The target is an anti-sigma factor antagonist from Pseudomonadota.

Target sequence: MTEDFIHFDKNDELCIIYVSGEVDLSNSAEVRKTILSALKTTPEVVVNLAHVEYIDSSGIAAMVEGLQFANSHGKTFGLSKPSKQVRSILELARLDQVFRID

Starting minibinder sequence: HPADRREIERLKERAKELLRLILRVIRKYEGKIAEMVRRANGRPAKRDVRRLKRQKDRELAPIFRGFQEVIARADELGAGREKVEAREEVASE

Co-folded model of the target and the binder:
């Protein structure tokens, strides 16, 4: 099984966290914990959203917590490759102006 | 303008406070869903999960609306000032 909900690739300088499928209240704590763990050991973390089909407020909150942790600890946190649907959700909440999105 | 700069900074601090409130609400509901799952031996009724998610959304809606308004106001103040400064810088080149 190579289709994990969440996994990452990292080196000493960058951690890319890959999330797939639907992010909601039932699994957002796992996303949050993965992000924070990566930020504790790596100066830059990027969450790749290319395979995220759906995200709700709890998934968004996990991303917000990662950003706040990074800012508080001199780290870099960003998002990459959100689908048009996910990007639209971020824009509606005006969070696209808060996140670095590639 | 110094008054606008101070207001923008105050709005940014309010936005951070609202984000912290959002996170607190999410942590509360993470606890509630974890308890629901535990009491149902890993198999909670789907209608109960949906009801909990709706409750979460109802609590978060006004907080997200407040955040959106604060960011929009800060952008309006910052965009006006930045546009003026950018035009003057370009004209001087």
């Amino acid at each position: 099984m190579t289709e994990d909900f969440i996994h990452f690739d990292k080196n000493d300088e960058l951690c890319i966290i890959y999330v797939s499928g639907e992010v909601d209240l039932s699994n957002s704590a796992e996303v949050r914990k993965t992000i924070l763990s990566a930020l504790k050991t790596t100066p830059e973390v990027v969450v790749n959203l290319a395979h995220v089909e759906y995200i709700d407020s709890s998934g968004i909150a996990a991303m917000v917590e990662g950003l706040q942790f990074a800012n508080s600890h001199g780290k870099t946190f960003g998002l990459s490759k959100p689908s048009k649907q996910v990007r639209s959700i971020l824009e509606l909440a005006r969070l696209d102006q808060v996140f670095r999105i590639d | 303008h110094p008054a606008d700069r101070r207001e923008i900074e105050r709005l940014k601090e309010r936005a951070k406070e609202l984000l912290r409130l959002i996170l607190r609400v999410i942590r509360k509901y993470e606890g509630k869903i974890a308890e629901m799952v535990r009491r149902a031996n890993g198999r909670p009724a789907k209608r109960d999960v949906r009801r909990l998610k709706r409750q979460k959304d109802r609590e978060l809606a006004p907080i997200f609306r407040g955040f959106q308004e604060v960011i929009a106001r800060a952008d309006e103040l910052g965009a006006g000032r930045e546009k003026v400064e950018a035009r003057e810088e370009v004209a001087s080149e």

Every structure and every change in binding described here is a computed prediction, not a measurement.

Set against the starting design, the I33Y mutant is predicted to bind better. In the binder's first helix, I33 rests against target L25. Tyrosine keeps that contact and also reaches S26, so the gain probably comes from covering more of this target loop. The mutant becomes the running best.

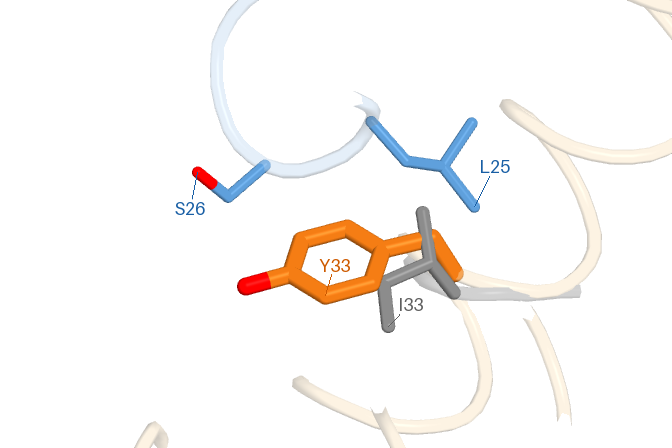
I33Y beside target L25 and S26, with the old side chain gray, the new one orange and the target's residues blue. In every panel, a dashed line is a polar contact in that particular model; only those that persist from model to model count as bonds in the text.

With K83Y, predicted binding goes down sharply. K83, in the binder's third helix, has no stable contact with the target, and the mutant cannot be placed on it reliably. No lost lysine interaction explains the drop, and the replacement is set aside.

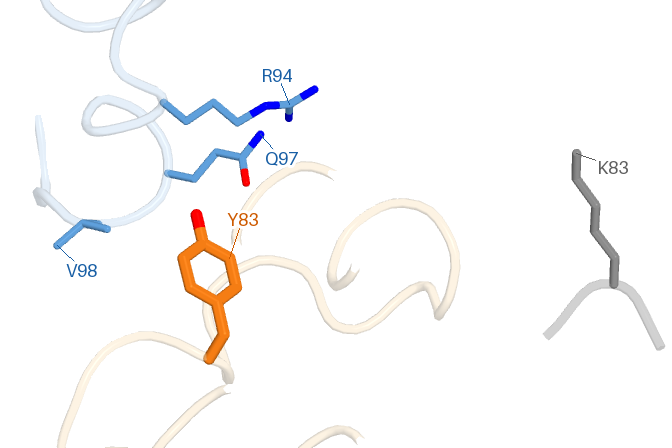
K83Y laid onto the earlier design's pose, near target R94, Q97 and V98.

For L19Y+Q68E, the computed consequence is that binding worsens greatly. Binder L19, in the first helix, lies against target V64, while Q68, in the second, touches target A93 and hydrogen-bonds to the backbone of L92. The mutant has no dependable pose. Tyrosine may crowd the valine, and glutamate cannot donate a hydrogen bond as glutamine does, but the two effects cannot be separated.

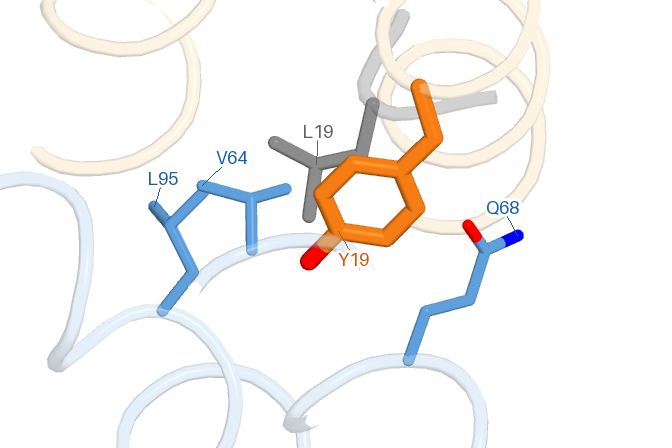
L19Y with target V64, Q68 and L95.

With L23Y+A72D, the modelled complex seems far more loosely bound. Binder L23 sits against A61, V64 and E65 on a target helix, whereas A72, in the binder's second helix, only grazes target R94. A bulky ring may fit poorly in the leucine's place, though with two replacements and an uncertain pose this is conjecture.

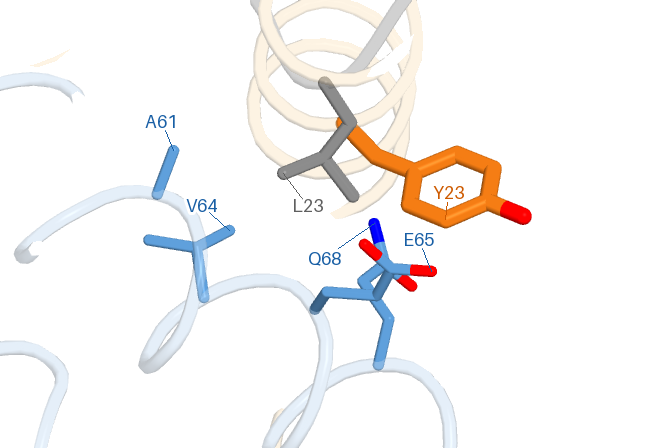
L23Y with target A61, V64, E65 and Q68.

Compared with the running best, R27E+A72Y is predicted to bind far worse. Binder R27 forms a salt bridge with target E65 while lying against the like-charged R32. Glutamate could suit R32 but would repel E65, and tyrosine adds bulk where binder A72 brushes target R94. Either might be responsible, since no reliable arrangement emerges to inspect.

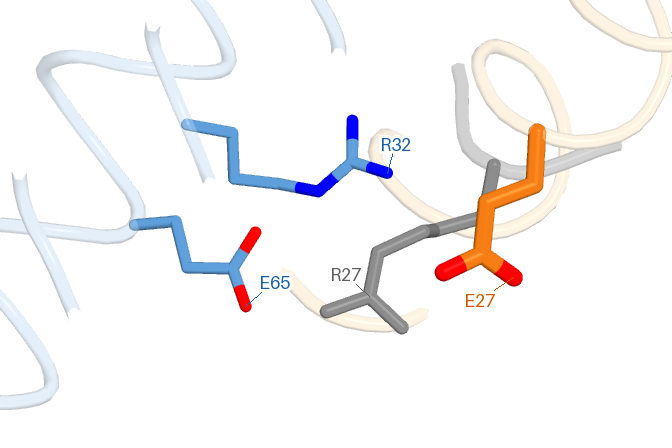
R27E with target R32 and E65.

Predicted binding falls steeply with Y29F+F67M. Binder Y29 leans on target L25, and binder F67, in the second helix, on target L95. One replacement removes a hydroxyl, and the other trades a rigid ring for a flexible chain. Both are chemically mild, yet the mutant finds no convincing placement, and the old contacts do not single out a cause.

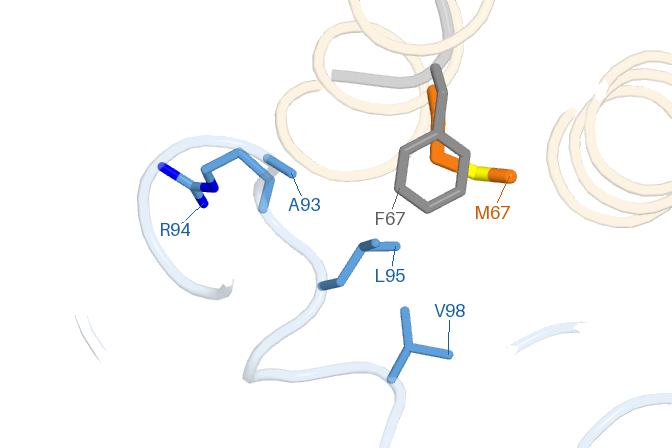
F67M with target A93, R94, L95 and V98.

In the case of A3P+K83Y, computed binding worsens greatly. Neither binder position holds a steady contact beforehand, and the mutant's pose is unresolved. Proline could affect the start of the first helix, but K83Y alone already gives a large drop on this background. The running best still carries only I33Y.

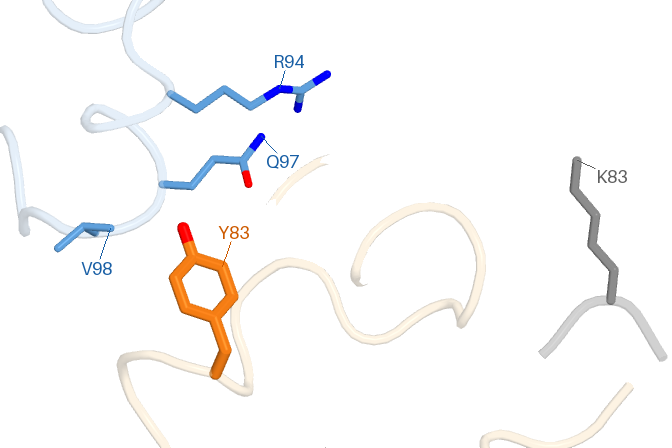
K83Y from A3P+K83Y, laid onto the earlier design's pose near target R94, Q97 and V98.

With I22F+L60I, the modelled complex seems much more tightly bound. In the binder's first helix, I22 only skims target A61, whereas F22 lies against both S57 and A61. In the second, the isoleucine settles onto target S57, which L60 scarcely reaches. The pose shifts, so that binder L19 and L23 leave target V64 and binder F67 leaves target L95. Fuller packing over small target side chains plausibly outweighs those losses, though neither replacement can be credited alone. Both are carried forward.

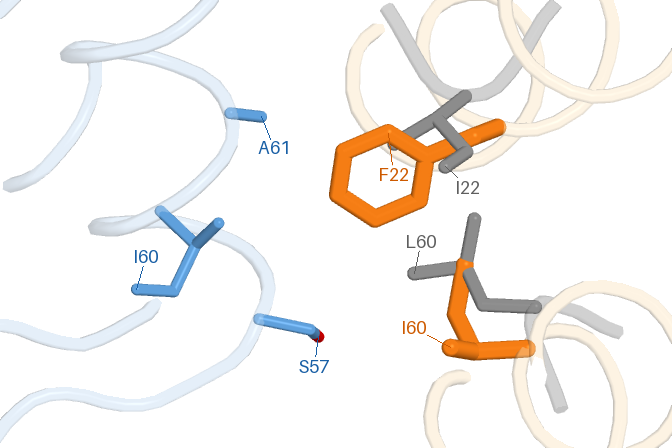
I22F+L60I with target S57, I60 and A61.

Against this new running best, the Y33E mutant is predicted to bind far worse. The binder's tyrosine covers target L25 and S26, and with glutamate there is no trustworthy pose. A carboxylate is costly to strip of water beside a leucine, which suggests that this position needs nonpolar surface.

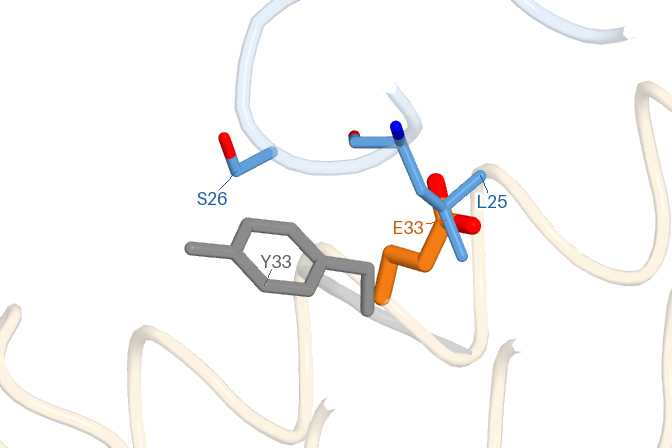
Y33E laid onto the earlier design's pose, beside target L25 and S26.

Under D57L+E93Y, expected binding goes down a long way. Binder D57, in the second helix, has a glancing contact with target S57 that leucine does not keep. At the binder's C-terminus, E93 has no lasting partner, and tyrosine only brushes target V64 and A93. The pose shifts, bringing binder L19 onto target V64 and giving binder K56 a hydrogen bond to target S58. These contacts do not account for so large a loss, and neither replacement is kept.

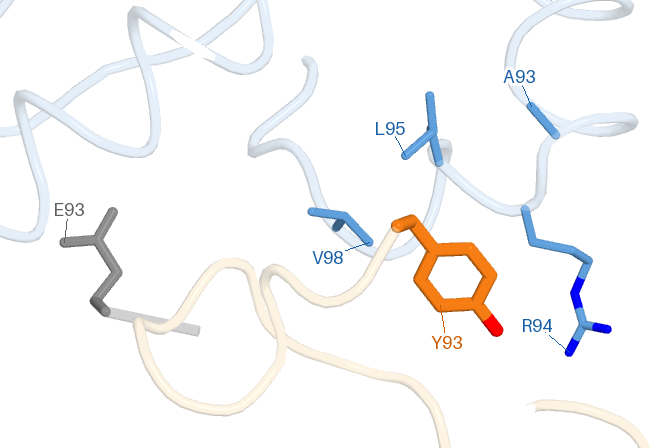
E93Y near target A93, R94, L95 and V98, with the old binder laid onto the new pose.

For R87L, the prediction is that binding improves. R87, in the binder's third helix, holds a positive charge close to target R94. Leucine removes that charge and rests against target V98, apparently exchanging a repulsion for a hydrophobic contact. Elsewhere, binder F22 gains target I60, binder L23 regains target V64, and binder F64 meets target A93. R87L joins the running best.

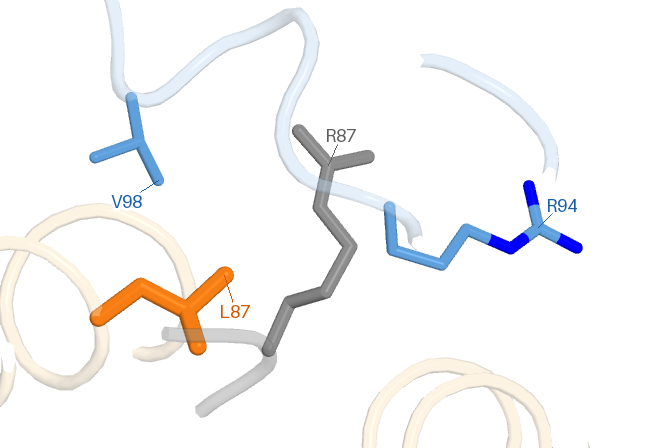
R87L near target R94 and V98, with the old binder laid onto the new pose.

With Y33L+K83Y, the computed complex seems far more tightly bound. Binder L33 keeps the tyrosine's contacts with target L25 and S26. Where K83 has no steady partner, Y83 lies against target A93 and R94 and hydrogen-bonds to the A93 backbone. Binder F67 and I71 also close onto target A93, and binder K53 moves its packing from target D24 to L25. Meanwhile, binder L23 loses target E65 and binder I60 loses target S57.

The same K83Y is predicted to be very damaging on the earlier background. Perhaps the intervening pose shift and R87L now let the ring seat, but Y33L arrives with it, so the gain belongs to the pair. Both are carried forward.

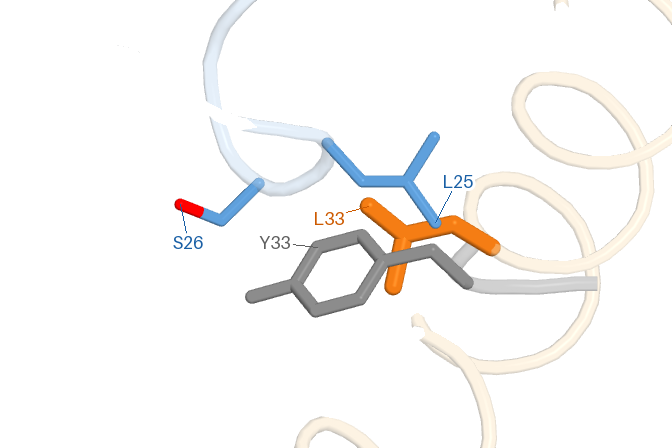
Y33L with target L25 and S26.

The L23A+L87V mutant is predicted to bind worse than the running best. Alanine gives up the contacts that binder L23 makes with target A61 and V64, while binder V87 still reaches target V98. The lost first-helix packing is the more visible explanation, although the shorter valine may contribute.

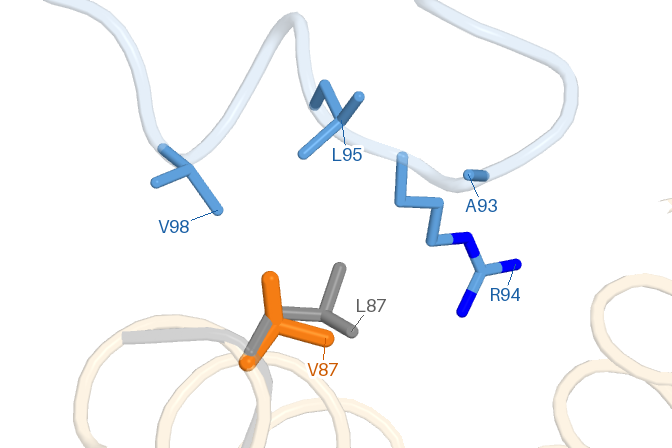
L87V with target A93, R94, L95 and V98.

Modelled binding goes down with D75Q+Y83W. Binder D75, in the second helix, forms a salt bridge with target R94, whereas neutral glutamine makes no stable contact. Tryptophan only grazes R94, losing the tyrosine's packing and backbone hydrogen bond at target A93. Other contacts rearrange: binder I60 and F64 gain target S57, for example, while binder I71 and V84 lose target A93 and Q97, respectively. A poorer fit around A93 and R94 is the likely cause, and the pair is dropped.

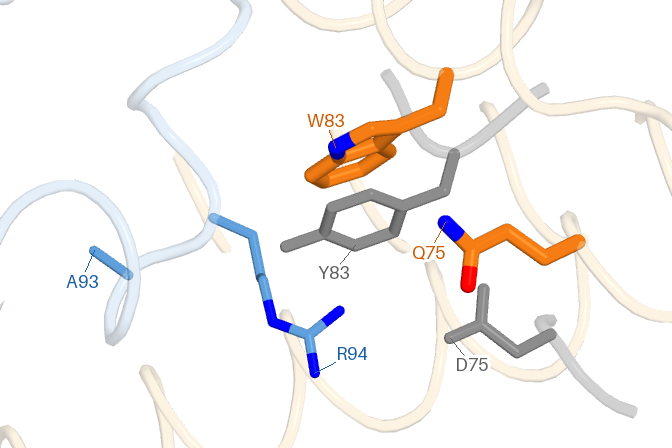
D75Q+Y83W with target A93 and R94.

For K53M+F67M, predicted binding holds about level. In the binder's second helix, M53 gives up the lysine's salt bridge with target D24 but lies along D24, L25 and S26. M67 keeps only a light touch on target A93, where F67 sits firmly. Binder E30 also loses its hydrogen bond to target S28, and binder F64 its contact with target L92. The added loop packing may offset these losses. The running best is unchanged.

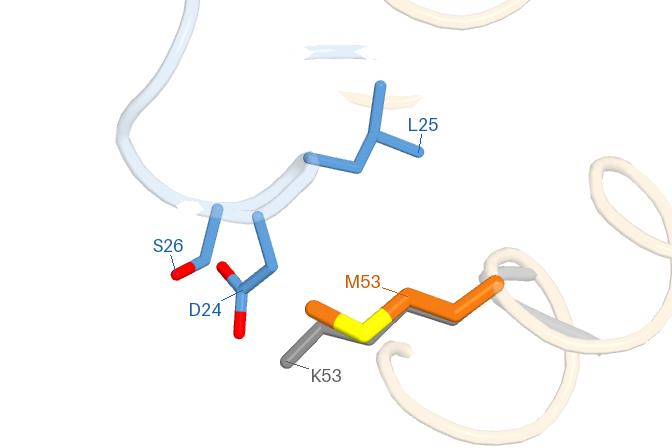
K53M with target D24, L25 and S26.

With I26A, the modelled complex seems about as tightly bound. In the binder's first helix, I26 spans target S57, S58 and A61, and alanine retains only a faint contact with A61. Binder I60 picks up target S57, binder R27 moves off the like-charged target R32, and binder E30 loses its hydrogen bond to target S28. These adjustments may balance out, and the replacement is not kept.

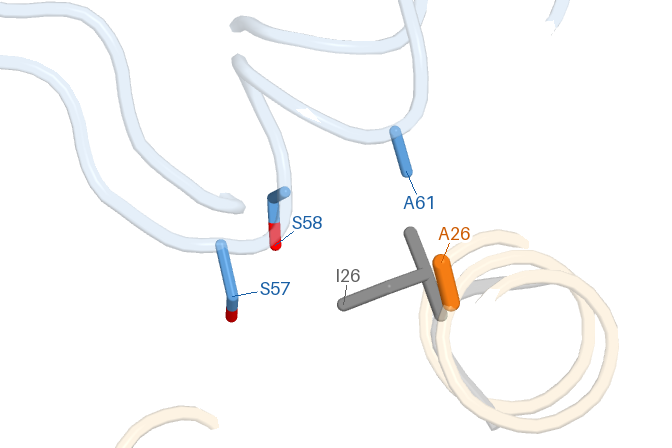
I26A with target S57, S58 and A61.

The best design overall is I22F+I33L+L60I+K83Y+R87L. It is predicted to bind far better than the start, and its interface is modelled with confidence.

Final sequence: HPADRREIERLKERAKELLRLFLRVIRKYEGKLAEMVRRANGRPAKRDVRRLKRQKDREIAPIFRGFQEVIARADELGAGREYVEALEEVASE

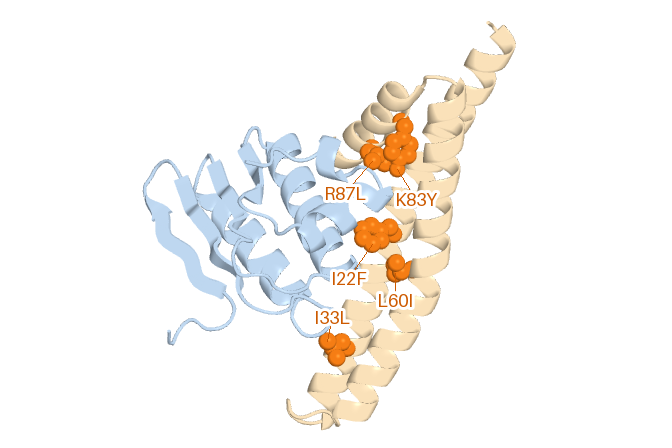
The whole final complex, with the target pale blue, the binder pale orange and the side chains that differ from the start as orange spheres.

The predictions favor a binder that covers three areas of this target. At the target's L25 and S26 loop, binder position 33 does well with leucine or tyrosine and poorly with glutamate. Along the target helix from S57 to V64, the favored combination is phenylalanine at binder position 22, isoleucine at 60 and leucine at 23. Around target A93, R94 and V98, it is aspartate at binder position 75 for the salt bridge, leucine at 87 for nonpolar packing, and tyrosine at 83, though that tyrosine succeeds only alongside the other final replacements. The best design also retains salt bridges from binder R27, E30 and K56 to target E65, R32 and D56, respectively.

The predictions argue against arginine at binder position 87, next to target R94. Less firmly, because the evidence comes from paired replacements, they disfavor shrinking or enlarging binder L23, reversing the charge of R27, and combining a neutral residue at 75 with tryptophan at 83. Binder I26, by contrast, can be trimmed to alanine at little computed cost, so a side chain that touches the target is not necessarily one that the interface depends on.